The target was the mRNA interferase RelE/StbE from a Methanofollis species.

Target sequence: MIWRIVITPGAERDFTRFQLHEKQRIKNRLYQLAEEPHPRRHLKKLKGHQDSPLYSLRVGRFRILLALEDDTLVIIVIEIGDRRNIYKSY

Starting nanobody, numbered sequentially: QVQLAESGGGLVQAGGSLRLSCAASGRTGRIYIMGWFRQAPGKERDFVAGIFVDDGDTYYADSVKGRFTITRDNYKNTLYLQMDSLKPEDTAVYYCKGLVINIRRYSTYDVWGQGTLVTVSS

Predicted complex (target, then binder):
């Protein structure tokens, strides 16, 4: 693993809303990304945030907000959205 | 640093239409997602519709799909909800929500408007 994955408290809370197979799918994709020397090749730069290290990753219906820290080789998972139910009813 | 203000609520007859607006002000450049929620008396706040600010991707609750349309004007930093074919069960206080990125802390936080009342009479 070349990059280290850091899951923020916000992203951990997002995970509590997903089914186990969905969590595994997201985590597997993140670990694959962390093995890449150049993970940006698989990411979309967040439009309108060009001066920040913000990217998005799609995993099925999920959209994952990431920050990349080059100096420390860290991929930070900020937020995980379900594109069909991001703001699910409380 | 981000403030949201809703407008456009009111009384409308069933089958009618209404358009809500949500003006965003302050440091709006860090808004990641905007959306609409609603709360009927005695009920929990329900999701209505959302839009990703960067690419305009939209999504809707099943109960409003095909009747409501969310749009955003990037130049005015204003979110809209066009509500057509209104039903009495759409009666609620409608809230605008923004999910804002705090890049320094690698986190997101919610900003809510004060709400606008929509009443649909039969």

All structures and binding outcomes here are predictions from modelled interfaces, not measurements.

## Variant 1

With Asp57 changed to Lys in CDR2, predicted affinity was far lower than for the template, the best design so far (here the starting nanobody). Asp57 had formed salt bridges with target Arg58, Arg63 and Arg83. The variant had no reliable pose, probably because lysine brought a positive charge to an already positive patch.

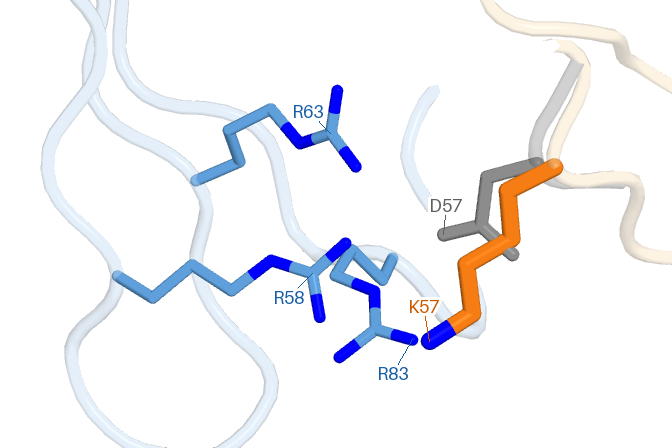
Asp57 to Lys, laid onto the earlier pose near target Arg58, Arg63 and Arg83, with the old side chain gray, the new one orange and target residues blue. The close-ups each come from a single predicted structure, whose polar contacts are dashed; the text counts only contacts that most of the models share.

## Variant 2

Changing Phe52 to Gln in CDR2 had a favorable predicted effect on binding, and this variant became the template. Phe52 had rested against target Arg63, Arg83 and Ile86, whereas Gln52 kept only Arg63. Elsewhere, binder Lys97 gained a hydrogen bond to the backbone of target Tyr90, and binder Asp57 lost its salt bridge with Arg63. A polar group may suit these charged surroundings, although the contacts did not clearly explain the gain.

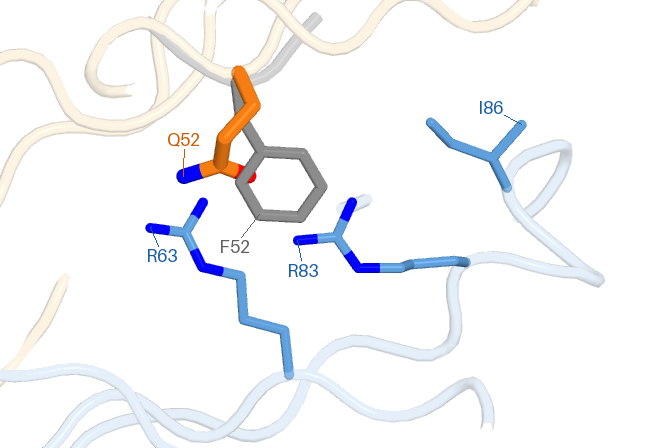
Phe52 to Gln, with target Arg63, Arg83 and Ile86.

## Variant 3

Given Thr108 to Val in CDR3, predicted binding dropped sharply. Thr108 had lain against target Glu79, and the variant could not be placed with confidence. Valine is nearly the same shape as threonine but has a methyl in place of the hydroxyl, which suggests that polarity mattered beside this acidic residue.

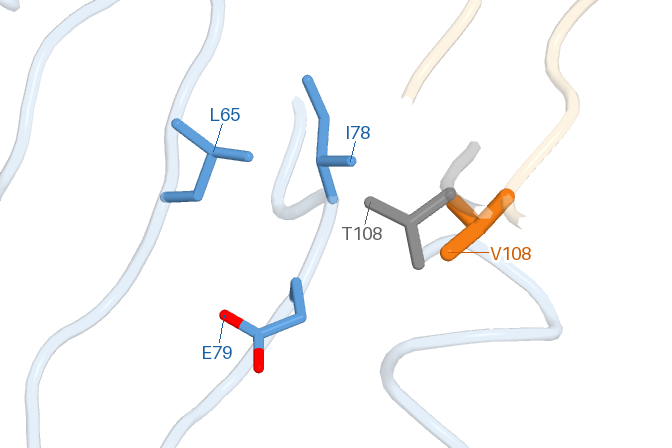
Thr108 to Val, laid onto the earlier pose near target Leu65, Ile78 and Glu79.

## Variant 4

The variant combining Tyr32 to Ile in CDR1 with Thr108 to Ile had far lower predicted affinity than the template. Tyr32 had covered target Leu46 and Leu65, and Thr108 had touched Glu79. No dependable pose emerged. Losing the broad aromatic ring or placing another nonpolar group beside Glu79 could each have been responsible.

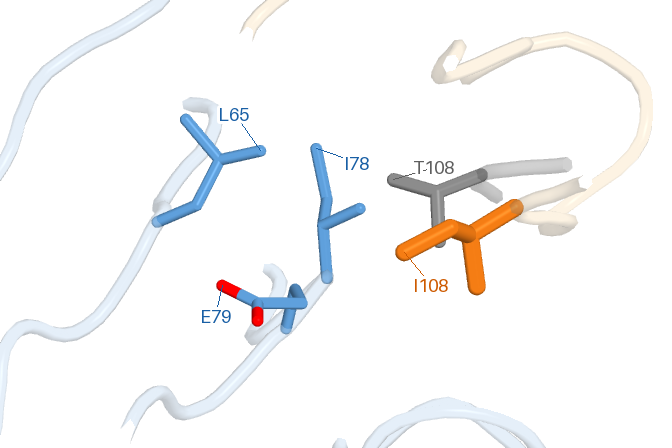
Thr108 to Ile, laid onto the earlier pose near target Leu65, Ile78 and Glu79.

## Variant 5

For Ile33 to Glu in CDR1 with Ser107 to Pro in CDR3, the predicted effect was strongly unfavorable. Ile33 had packed against target Tyr90, while Ser107 only grazed Ile78. The variant's placement was uncertain. Glutamate may have been repelled by nearby target Glu79, or proline may have distorted the loop between binder Tyr106 and Thr108.

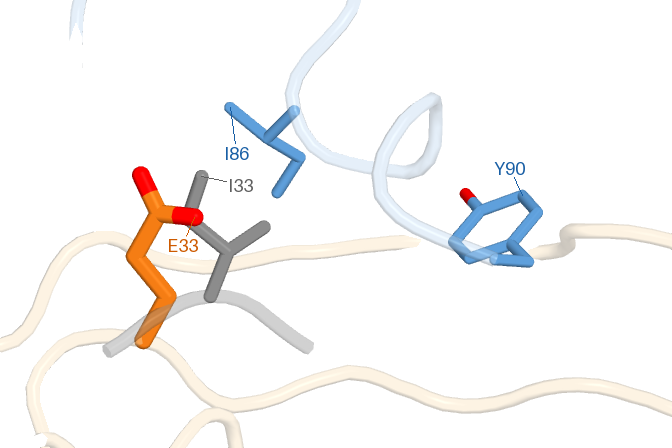
Ile33 to Glu, with target Ile86 and Tyr90.

## Variant 6

With Asp54 to Gln in CDR2 and Lys97 to Asn in CDR3, predicted binding stayed about level, and the template was kept. Gln54 still lay against target Leu46 and Lys47, and it exchanged the Arg63 salt bridge for hydrogen bonding with Lys47. Asn97 lost the hydrogen bond to the backbone of target Tyr90.

Among other shifts, binder Asp57 regained target Arg63, binder Tyr59 bonded to the backbone of target Arg83, and binder Asp55 lost its salt bridge with target Lys44. Gains and losses apparently balanced.

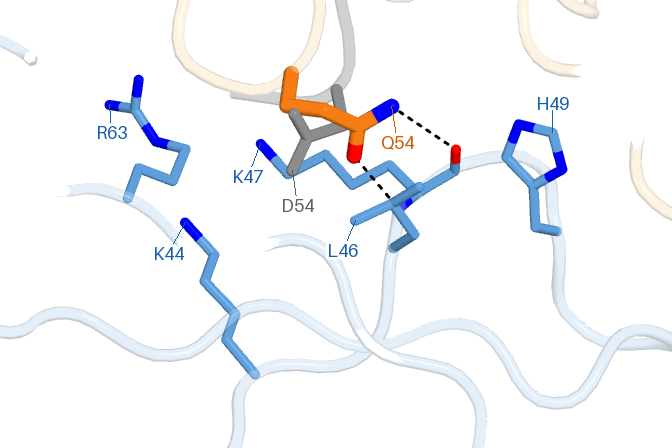
Asp54 to Gln, with target Lys44, Leu46, Lys47, His49 and Arg63.

## Variant 7

The variant carrying Ile33 to Leu and Thr108 to Ile had much lower predicted affinity than the template. Ile33 had contacted target Tyr90 and Thr108 had contacted Glu79, but no credible pose remained. The result fitted a need for polarity at position 108, although a contribution from Leu33 could not be excluded.

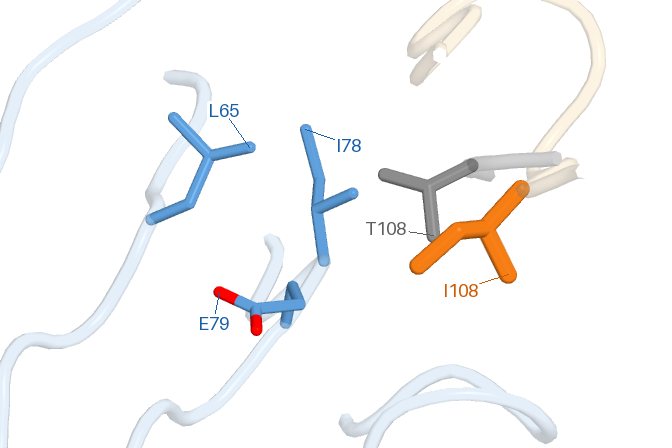
Thr108 to Ile, laid onto the earlier pose beside target Leu65, Ile78 and Glu79.

## Variant 8

Changing Asp55 to Thr in CDR2 had a strongly unfavorable predicted effect. Asp55 had formed salt bridges with target Lys44 and Arg63. The nanobody moved to a different pose, in which Thr55 made no consistent contact. Because this change was made alone, it suggested that the carboxylate helped anchor CDR2 to the basic patch.

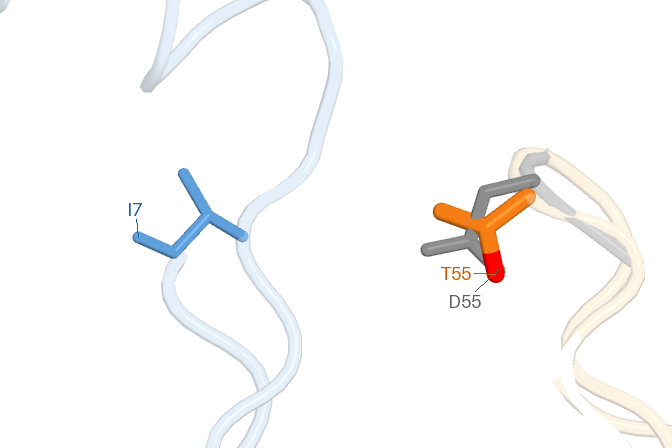
Asp55 to Thr, with the old binder laid onto the new pose near target Ile7.

## Variant 9

Given Tyr106 to Ser and Thr108 to Val, both in CDR3, predicted binding fell steeply. Tyr106 had spanned target Ala67, Ile76 and Ile78 and hydrogen-bonded to Glu69, a reach that serine lacks. No reliable pose was found. Val108, beside target Glu79, had been enough to cause such a loss alone, so the cost of Ser106 remained unknown.

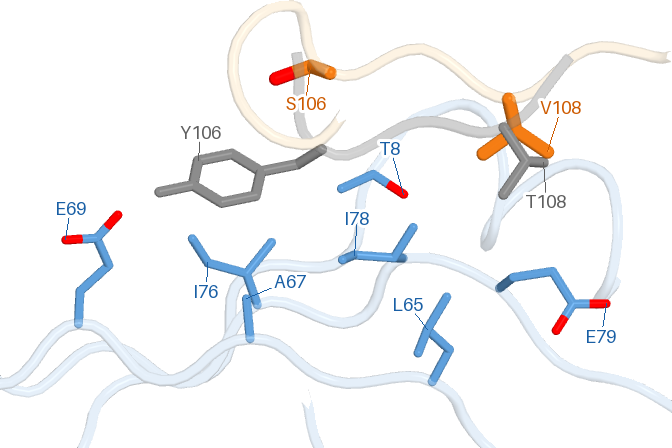
Tyr106 to Ser and Thr108 to Val, laid onto the earlier pose near target Ala67, Glu69, Ile76, Ile78 and Glu79.

## Variant 10

The variant with Ile31 to Val in CDR1 and Asp54 to Ala had far lower predicted affinity than the template and no trustworthy pose. Ile31 had only brushed target His49, whereas Asp54 had contacted Leu46 and Lys47 and paired with Arg63. Ala54 was the likelier cause, since its methyl offers neither aspartate's charge nor glutamine's hydrogen bonding.

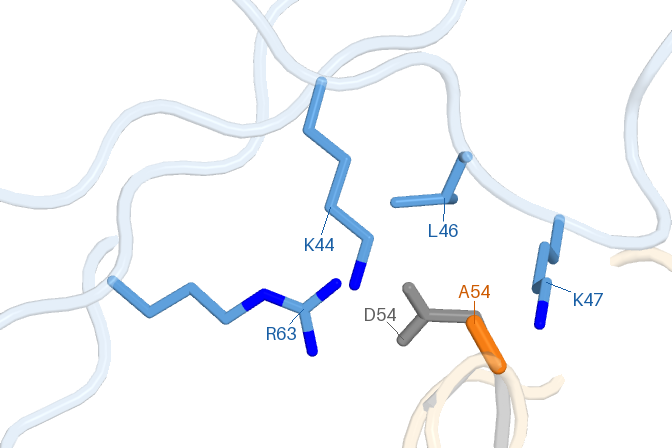
Asp54 to Ala, laid onto the earlier pose near target Lys44, Leu46, Lys47 and Arg63.

## Variant 11

For Ile101 to Leu and Tyr106 to Phe, both in CDR3, the predicted effect was markedly unfavorable. Ile101 had sat against target Leu54 and Leu65, and Tyr106 had combined hydrophobic packing with a hydrogen bond to target Glu69. The variant could not be positioned reliably. Both changes were conservative, so the branching of isoleucine, the hydroxyl of tyrosine, or both probably mattered.

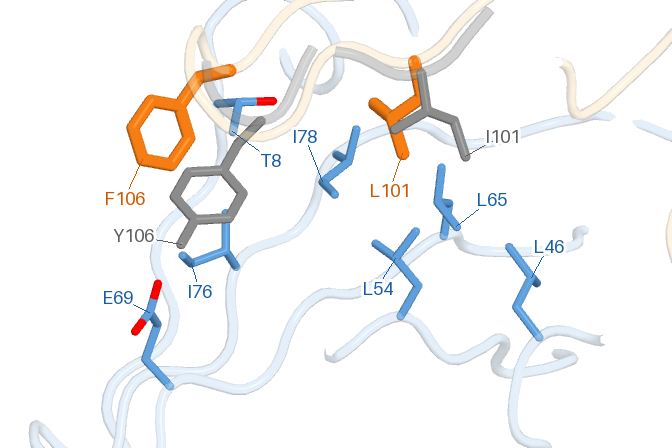
Ile101 to Leu and Tyr106 to Phe, laid onto the earlier pose near target Leu54, Leu65, Glu69, Ile76 and Ile78.

## Variant 12

With Asp54 to Lys and Ile101 to Val, predicted binding dropped greatly, and the pose changed. Lys54 left target Leu46, Lys47 and Arg63 for Pro9. Val101 kept target Leu54 but touched Ile78 instead of Leu65. Repulsion between Lys54 and the basic patch plausibly drove the move, although the smaller valine may have contributed.

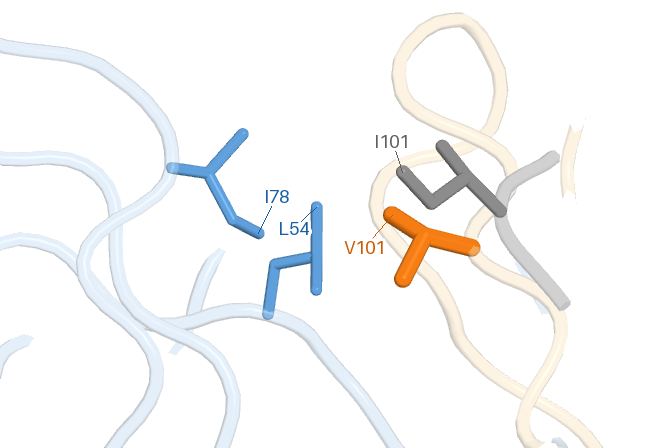
Ile101 to Val, with the old binder laid onto the new pose near target Leu54 and Ile78.

## Variant 13

The variant with Gly29 to Ser in CDR1 and Gln52 to Tyr had higher predicted affinity and became the template. Gly29 had made a backbone hydrogen bond to target His49, which Ser29 scarcely touched. Tyr52 lay against target Arg63, as glutamine had. Binder Asp57 gained a salt bridge with target Arg58, while binder Ile33 lost contact with Tyr90.

Tyrosine offers both a ring that can stack on arginine and a polar tip, which may have helped, but neither change was tested alone.

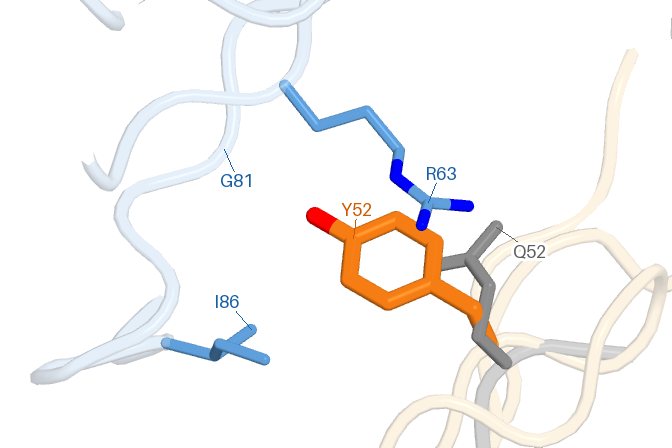
Gln52 to Tyr, with target Arg63, Gly81 and Ile86.

## Variant 14

Changing Tyr32 to Lys and Lys97 to Leu had a strongly unfavorable predicted effect. Lys32 kept target Leu65 and formed a salt bridge with Glu79, but lost Leu46. Leu97 rested on target Tyr87, giving up a hydrogen bond to the backbone of Lys88. Binder Asp110 gained a hydrogen bond to target Tyr90, while binder Asp54 and Leu99 lost packing with Lys47 and Glu79, respectively. The new polar contacts apparently could not make up for the lost packing.

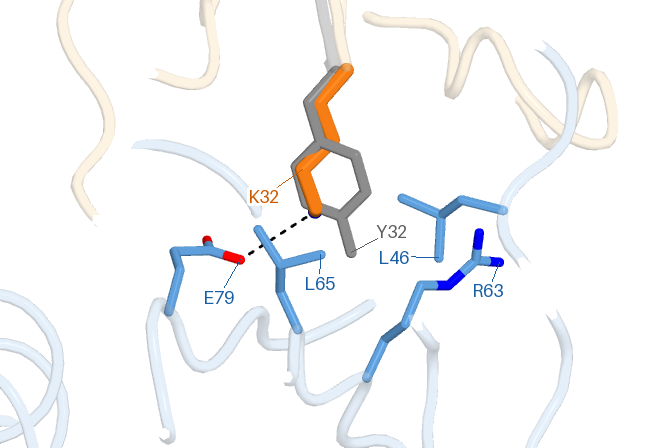
Tyr32 to Lys, with target Leu46, Arg63, Leu65 and Glu79.

## Variant 15

Given Tyr32 to Phe and Asp54 to Arg, predicted binding fell sharply, and the nanobody adopted another pose. Position 32 left target Leu46 and Leu65 and found no stable partner. Arg54 lay against target Pro9, as Lys54 had. This recurrence pointed to a positive charge being unwelcome near target Lys47 and Arg63, and left the role of the Tyr32 hydroxyl unresolved.

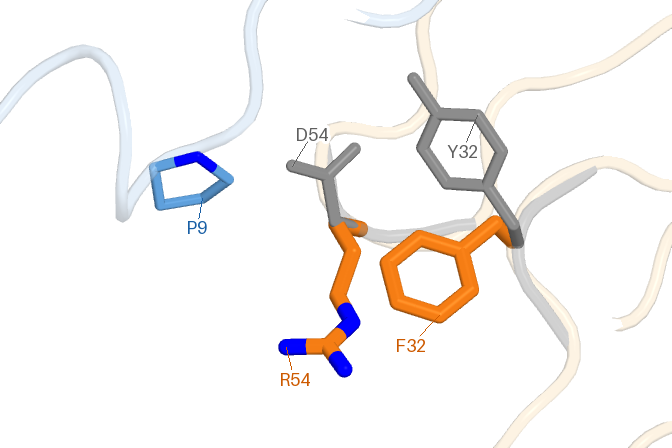
Tyr32 to Phe and Asp54 to Arg, with the old binder laid onto the new pose near target Pro9.

## Variant 16

The variant with Lys97 to Gln and Asp110 to Gln, both in CDR3, had predicted affinity similar to the template, which was retained. Gln97 lost the hydrogen bond to the backbone of target Lys88 and only grazed Tyr87. Gln110, like aspartate, made slight contact with target Lys88 and Tyr90. These positions appeared peripheral and tolerant of neutral polar residues.

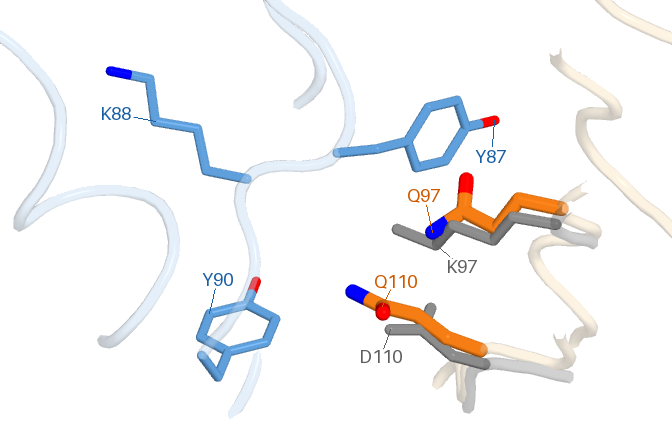
Lys97 to Gln and Asp110 to Gln, with target Tyr87, Lys88 and Tyr90.

## Variant 17

For Arg30 to Gly and Ile33 to Lys, both in CDR1, the predicted effect was favorable, and the variant became the template. Position 30 hardly touched target His49 before or after. Ile33 had only skimmed target Glu79, whereas Lys33 formed a salt bridge with it, and binder Asp55 gained packing against target Lys44. Unlike Lys32, Lys33 reached Glu79 without sacrificing Tyr32. This probably helped, although the effect of Gly30 was not separated.

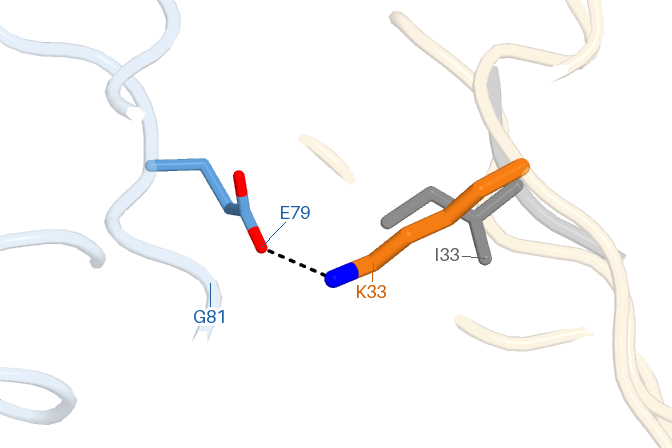
Ile33 to Lys, with target Glu79 and Gly81.

## Variant 18

With Ile101 to Val and Thr108 to Lys, predicted binding dropped, and the template was kept. Val101 retained target Leu65 but lost Leu54. Lys108 stayed against target Glu79, reached Gly10 and formed a salt bridge with Asp14, while binder Tyr106 gained packing with Glu69. The loss was milder than with nonpolar residues at position 108. Poorer hydrophobic packing at position 101 may have outweighed the added salt bridge.

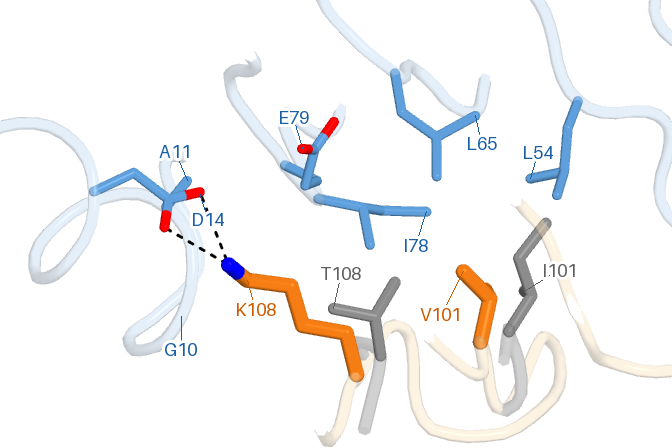
Ile101 to Val and Thr108 to Lys, with target Gly10, Asp14, Leu54, Leu65 and Glu79.

## The final design and the target's preferences

Variant 17 was the best design overall, with a confidently modelled interface and far better predicted binding than the start. It carried Gly29 to Ser, Arg30 to Gly, Ile33 to Lys and, by way of glutamine, Phe52 to Tyr.

Final sequence: QVQLAESGGGLVQAGGSLRLSCAASGRTSGIYKMGWFRQAPGKERDFVAGIYVDDGDTYYADSVKGRFTITRDNYKNTLYLQMDSLKPEDTAVYYCKGLVINIRRYSTYDVWGQGTLVTVSS

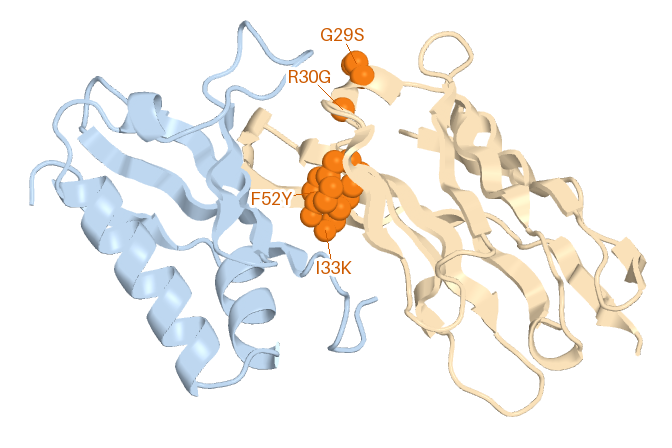
The final complex, with the target pale blue, the binder pale orange and side chains differing from the start as orange spheres.

The predictions favored an acidic CDR2 facing target Lys44, Arg63 and Arg83. Binder Asp55 and Asp57 had the clearest support, since a single change at either was very costly. Position 54 suited aspartate and tolerated glutamine in one pairing. At position 52, against target Arg63, side chains with a polar group fared better than phenylalanine.

On the target's hydrophobic surface, the predictions favored keeping binder Tyr32 on Leu46 and Leu65, Ile101 on Leu54 and Leu65, and Tyr106 on Ala67, Ile76 and Ile78, with its hydrogen bond to Glu69. This evidence came only from paired changes. Beside target Glu79, the preferred binder residues were lysine at position 33 and the small, polar threonine at 108.

The predictions argued against positive charge at binder positions 54 and 57, loss of the acid at 55, nonpolar residues at 108, and trading hydrophobic packing for a new salt bridge.